# Fitting a minibinder to DNA polymerase III subunit chi

This site on the chi subunit of gammaproteobacterial DNA polymerase III poses a mixed chemical problem. Aromatic rings and prolines lie among charged side chains, many on loops, so a binder must cover greasy surface without stranding polar groups.

Target sequence: MNAIFWILSDQQQAPAHAKAANVTAHIHYACVLAADLYRQNKKLLIGVENQDQAHIVDDWLWQFEADRFIPHNLPGEGPHYGSPVEINWEPSQQRRGCFVNMCQTLPDYVGKLKGVNEWHDFVPNDDVGKAAARERYKLLKQAGFNLTTNQIPDSIV

Starting binder, 76 residues: SEEERDDELMKEAQKLLEKIAEKIEARGEDDEEALEALVEEFEAEIEEFVEELEARWLRTMMLRYLRNYVERRRER

This is the structural model for those sequences.
Amino acid sequence: MNAIFWILSDQQQAPAHAKAANVTAHIHYACVLAADLYRQNKKLLIGVENQDQAHIVDDWLWQFEADRFIPHNLPGEGPHYGSPVEINWEPSQQRRGCFVNMCQTLPDYVGKLKGVNEWHDFVPNDDVGKAAARERYKLLKQAGFNLTTNQIPDSIV
Amino acid sequence: SEEERDDELMKEAQKLLEKIAEKIEARGEDDEEALEALVEEFEAEIEEFVEELEARWLRTMMLRYLRNYVERRRER
């Protein structure tokens, strides 16, 4: 089971259209990653902390790249077996190979996730977010994940 | 399986939406009334697609995509 921590450097900011919509660089890059995973024909769950965060991510997935169709849904929406990209704050009953973590602390349902072999996480560029990411990194390492870190590319949009 | 059929329908929806976007750009309409009429034409095409495939769950996704695409274009 592999985990990748995507690092937002101190100089990186959300692109202008995300800033105009009050969308953080963290949320924007999560949407970019989700789109890349979808284009690789991977099914994924974006794990969020609550319904309000889920709606923010859902809305931005529709807007961040207007010329791209990224089928995604919230709980209770979409086809019976779910869209390729699902957003939830509770454990999914469906097997998903990719998990994209948006939670500050590891979600309580981590042990209930089925079929995850790619864990994607983030290191935000604020001090609180960095500290929380260090704790997640430590916990995933203790759980036996193979951890790597990658810089988020400077190519924006 | 039903899941595989749903996945294939999403790929067909993607192809249709990409073609619609290409047609919008090729028409190059800057007039709001002409753009609205063009959007209504493509909304009807989406409704026909969804109806023929008995895939109502696609309607909201596809119409929302078209609406957001056009709003982004209007802001250019």

All structures and binding outcomes here are computed, not measured. Each mutant is made from the parent, the best binder so far, and compared with it.

## R72A

Binder R72, on helix 3, hydrogen-bonds to the target's Q63 backbone and rests against its A66. How would R72A change the interaction?

Result: It is predicted to strengthen it, and this mutant becomes the parent. Alanine only grazes target A66. Perhaps the hydrogen bond does not repay the cost of ordering a long, flexible arginine.

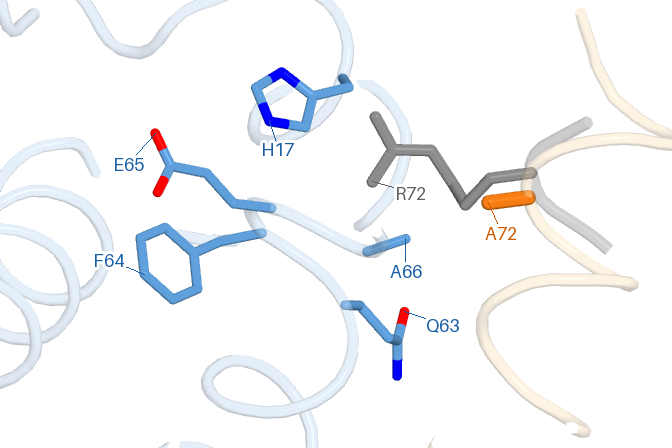
R72A near target Q63 and A66, with the old side chain gray, the new one orange and target residues blue. These views use one predicted model apiece and draw its polar contacts as dashes; some don't hold up in repeat predictions, and the text doesn't count them.

## N68R/Y69F

On helix 3, binder N68 brushes target W62, Q63 and A66, while binder Y69 lies against target D67. Should N68R/Y69F keep, gain or lose binding?

Result: It is predicted to lose binding. Arginine meets target W62 and Q63, and phenylalanine meets A66 and D67. The added contact does not help, and neither mutation can be blamed alone.

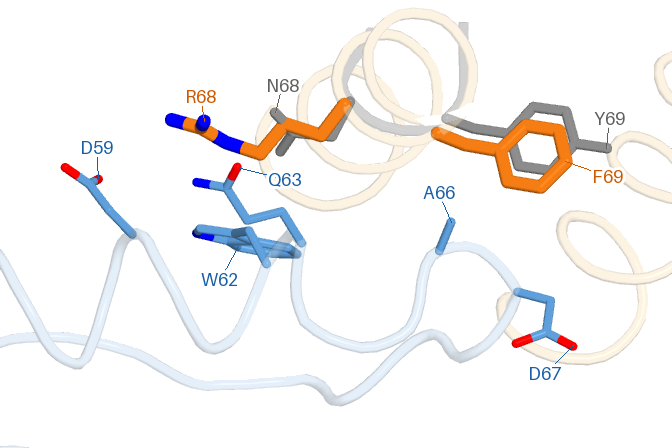
N68R/Y69F near target W62, Q63, A66 and D67.

## Y69D

Binder Y69 sets its ring against target D67. Is Y69D a worse binder than the parent?

Result: Yes, it is predicted to be worse. Aspartate makes no lasting contact, although binder Y65 gains a hydrogen bond to the target's R68 backbone. Replacing a ring with an acid probably sacrifices packing and repels target D67.

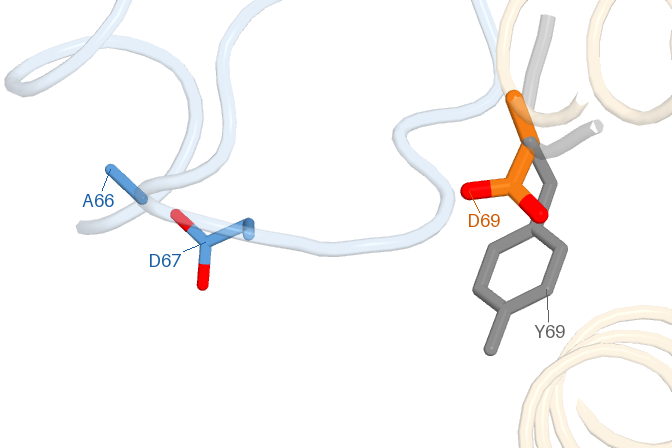
Y69D near target A66 and D67.

## N68L

Binder N68 only skims target W62, Q63 and A66. Suppose you need a binder at least as good as the parent: does N68L clear that bar?

Result: No, its predicted binding falls short. Leucine settles against target W62, but the spot may prefer a small polar group.

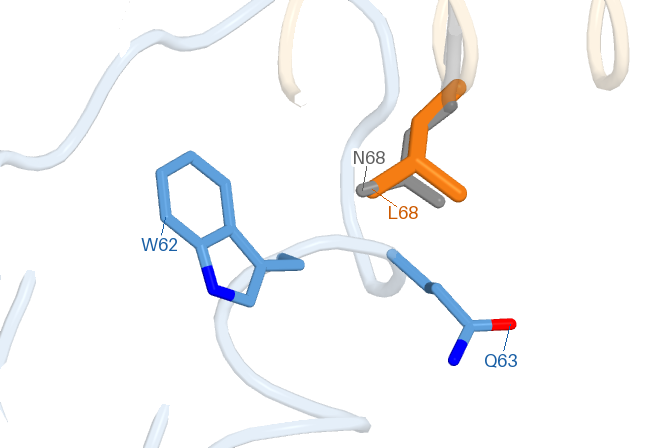
N68L near target W62 and Q63.

## Q14F

Binder Q14, on helix 1, hydrogen-bonds to target Y38 and contacts target F69. Does binding drop with Q14F?

Result: Yes, predicted binding drops sharply, and the binder cannot be placed reliably. Phenylalanine cannot replace the hydrogen bond and may crowd the target's rings.

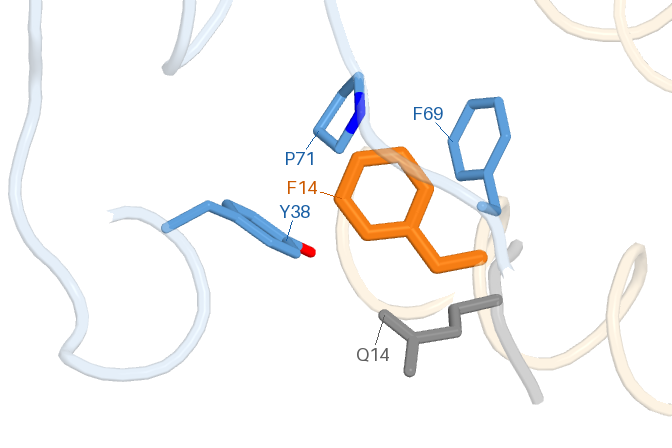
Q14F near target Y38, F69 and P71.

## Y65F

Binder Y65, on helix 3, lies along target D67, R68 and F69 and hydrogen-bonds to the D67 backbone. What would Y65F do to the interaction?

Result: It is predicted to strengthen it greatly, making this the new parent. Phenylalanine keeps all three neighbors without the hydrogen bond. The hydroxyl may cost more to strip of water than it earns.

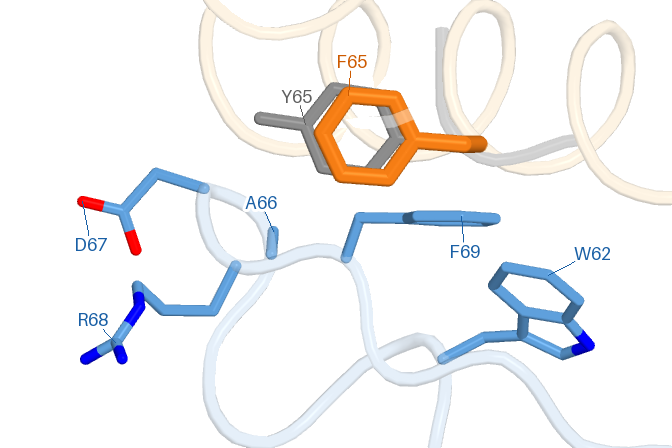
Y65F near target D67, R68 and F69.

## F65L

Binder F65 now covers target D67, R68 and F69. Would you expect F65L to keep, gain or lose binding?

Result: A large loss is predicted, with no dependable binding position. Leucine is also hydrophobic, but its branched shape probably fits this loop less well than a flat ring.

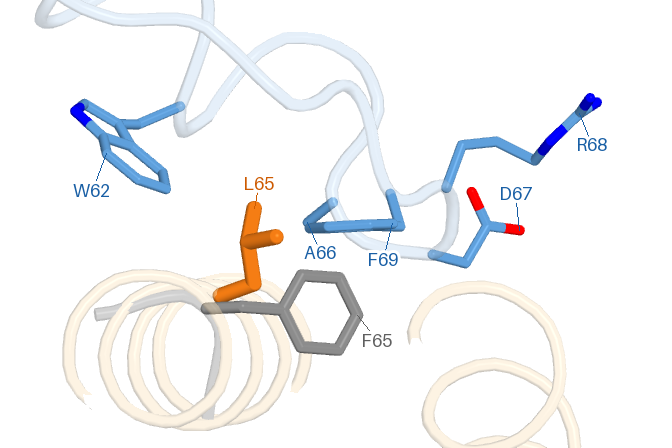
F65L near target D67, R68 and F69.

## W57I

Binder W57, on helix 3, leans on target P79. Does W57I bind less well than the parent?

Result: Yes, far less well in the prediction. Isoleucine still reaches target P79, so contacts alone do not explain this. Proline often stacks on aromatic faces, which isoleucine lacks.

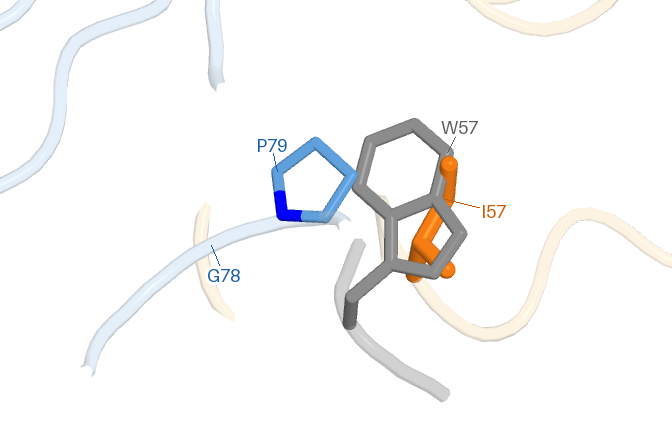
W57I near target G78 and P79.

## E3N

Binder E3, on helix 1, forms a salt bridge with target K43 and touches target Y81. Can E3N at least match the parent?

Result: No, it is predicted to bind more weakly. Asparagine retains target Y81 but loses the salt bridge, the likely cause. Binder N68 also slips off target W62.

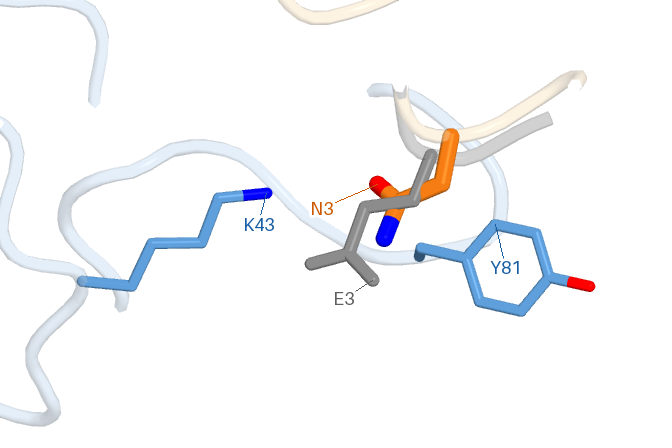
E3N near target K43 and Y81.

## N68K

In this parent, binder N68 rests on target W62 and hydrogen-bonds to its backbone. Judge N68K: does binding fall?

Result: Yes, predicted binding falls steeply. Lysine touches target W62 without the hydrogen bond, and binder R64 loses its salt bridges to target D58 and D59. A long positive neighbor may displace that arginine.

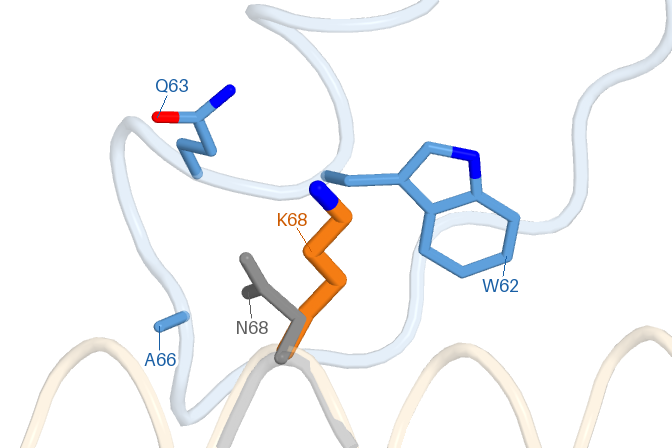
N68K near target W62, Q63 and A66.

## N68L in the F65 parent

Binder N68 again starts with its backbone hydrogen bond to target W62. How would N68L affect the interaction here?

Result: It is predicted to weaken it. Leucine contacts target W62 but cannot hydrogen-bond. Binder R64 loses both salt bridges, and binder Q14 leaves target F69. Since an uncharged replacement also disturbs R64, asparagine's size and polarity probably matter.

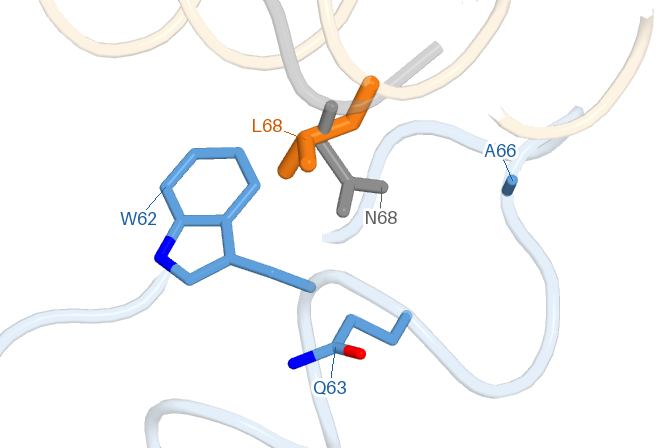
N68L near target W62, Q63 and A66.

## R64D

Binder R64, on helix 3, forms salt bridges with target D58 and D59 and lies against target W62. Is R64D likely to keep, gain or lose binding?

Result: It is predicted to lose a great deal. Only the contact with target W62 survives, and the new acid presumably repels the two aspartates.

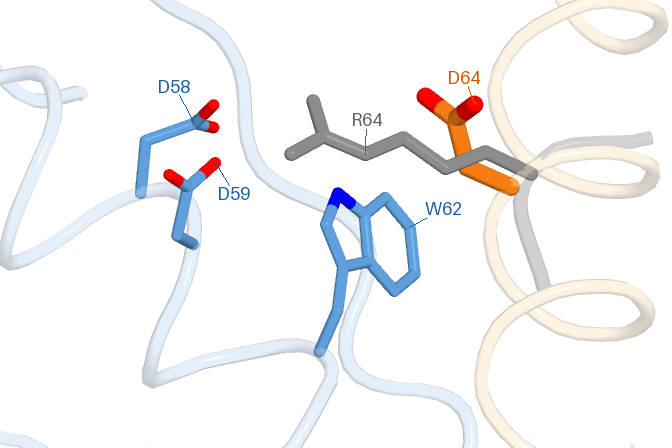
R64D near target D58, D59 and W62.

## M10Y

Binder M10, on helix 1, nestles among target P71, P79, S83 and P84. Is M10Y worse than the parent?

Result: No, it is predicted to be about equivalent, and the parent stays. Tyrosine misses target P79 but keeps the other three, suggesting room for a ring.

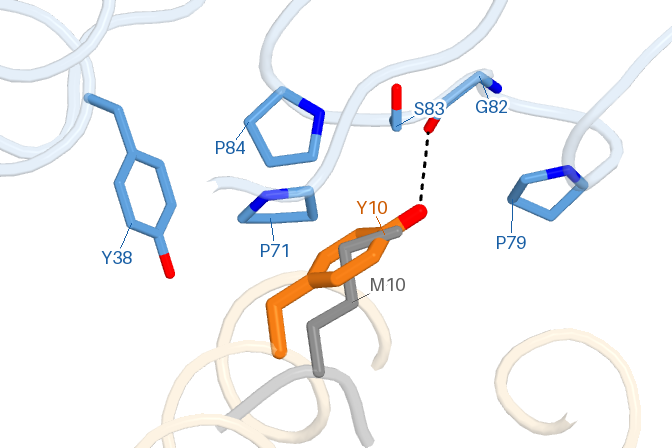
M10Y near target P71, P79, S83 and P84.

## F65G

Binder F65 spans target D67, R68 and F69. Does F65G meet the parent's standard?

Result: No, its predicted binding is weaker. Glycine only brushes target W62 and F69, and binder M61 loses target F69. However, binder E18 and A21 now reach that ring, and binder Q14 hydrogen-bonds to the target's R68 backbone. This compensation may explain why glycine costs less than leucine.

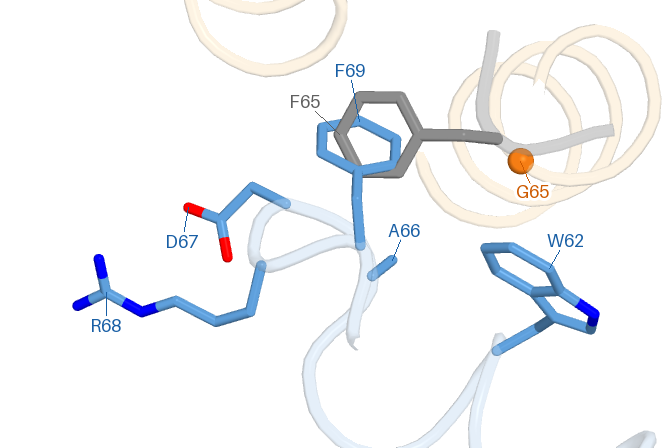
F65G near target W62, D67, R68 and F69.

## D31T

Binder D31 sits in a loop and has no persistent contact with the target. Does binding decline with D31T?

Result: No, predicted binding climbs, and the mutation is carried forward. Threonine makes no steady contact either, so the interface offers no explanation.

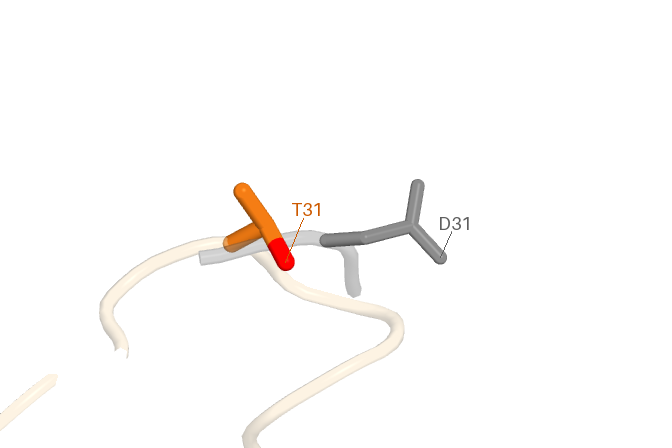
D31T, with no target residue close enough to draw.

## A21V

Binder A21, on helix 1, touches target D67. How would A21V alter the interaction?

Result: Little change is predicted, so the parent stays. Valine still meets target D67. Binder E18 loses its packing and salt bridge with target R68, and binder K11 its hydrogen bond to target N41, suggesting that these links are dispensable.

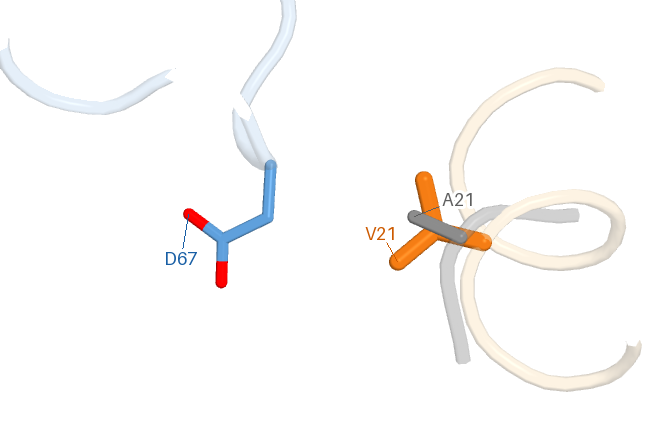
A21V near target D67.

## M10F/A72S

Binder M10 contacts target P71, P79, S83 and P84, while binder A72 grazes target A66. Will M10F/A72S keep, gain or lose binding?

Result: It is predicted to gain, and becomes the parent. Phenylalanine holds all four contacts, including the one tyrosine missed, and serine still skims target A66. A ring among prolines is plausibly helpful, but neither mutation is tested alone.

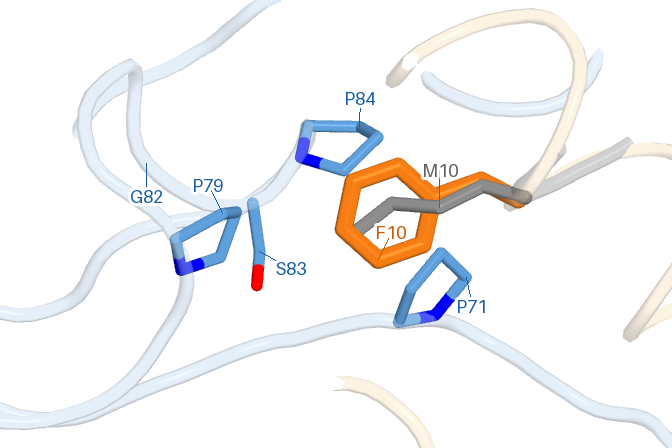
M10F near target P71, P79, S83 and P84.

## Q14L/F65R

Binder Q14 hydrogen-bonds to target Y38 and touches both Y38 and F69. Binder F65 covers target D67, R68 and F69. Is Q14L/F65R worse than the parent?

Result: Yes, it is predicted to be far worse, with no trustworthy placement on the target. Leucine forfeits the hydrogen bond, and arginine puts a positive charge near target R68. Either or both could be responsible.

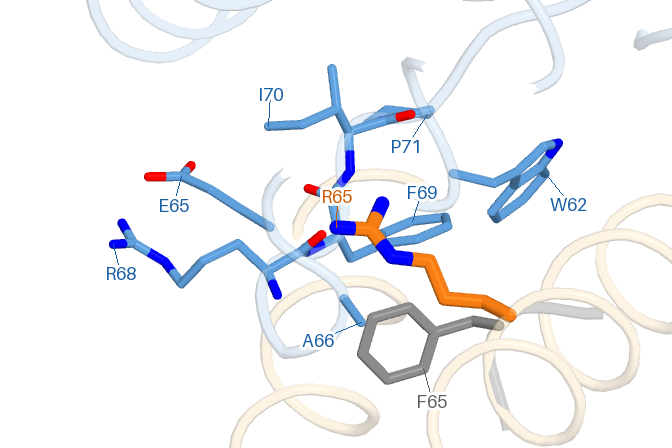
F65R laid onto the parent's pose, near target W62, R68 and F69.

## What this target wants

The best design carries M10F/D31T/Y65F/R72S. Its modelled interface is confident, and it is predicted to bind far better than the start.

Final binder: SEEERDDELFKEAQKLLEKIAEKIEARGEDTEEALEALVEEFEAEIEEFVEELEARWLRTMMLRFLRNYVESRRER

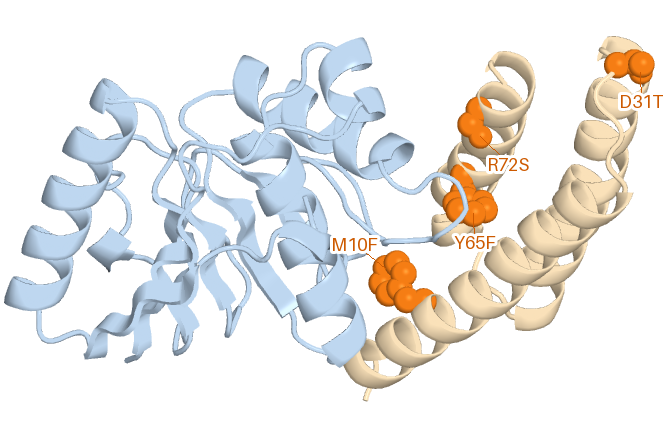
The final complex, with the target pale blue, the binder pale orange and side chains that differ from the start as orange spheres.

The predictions favor aromatic faces against the target's loops: phenylalanine at binder position 65 along target D67, R68 and F69, and tryptophan at 57 against target P79. Binder position 10 accepts methionine or a ring among the target's prolines, and tyrosine at 69 covers target A66 and D67. Binder L17 and M61, never varied, also contact target F69.

They also favor specific polar partners. Binder R64 pairs with target D58 and D59, binder E3 and the untested D7 with target K43, binder Q14 with target Y38, and binder N68 with the target's W62 backbone. A small residue suffices at binder position 72, and threonine is preferred at 31 for no evident reason.

On the binder, the predictions argue against acids at 64 or 69, removing the charge at 3, hydrophobic replacements at 14, larger residues at 68, and giving up the rings at 57 or 65.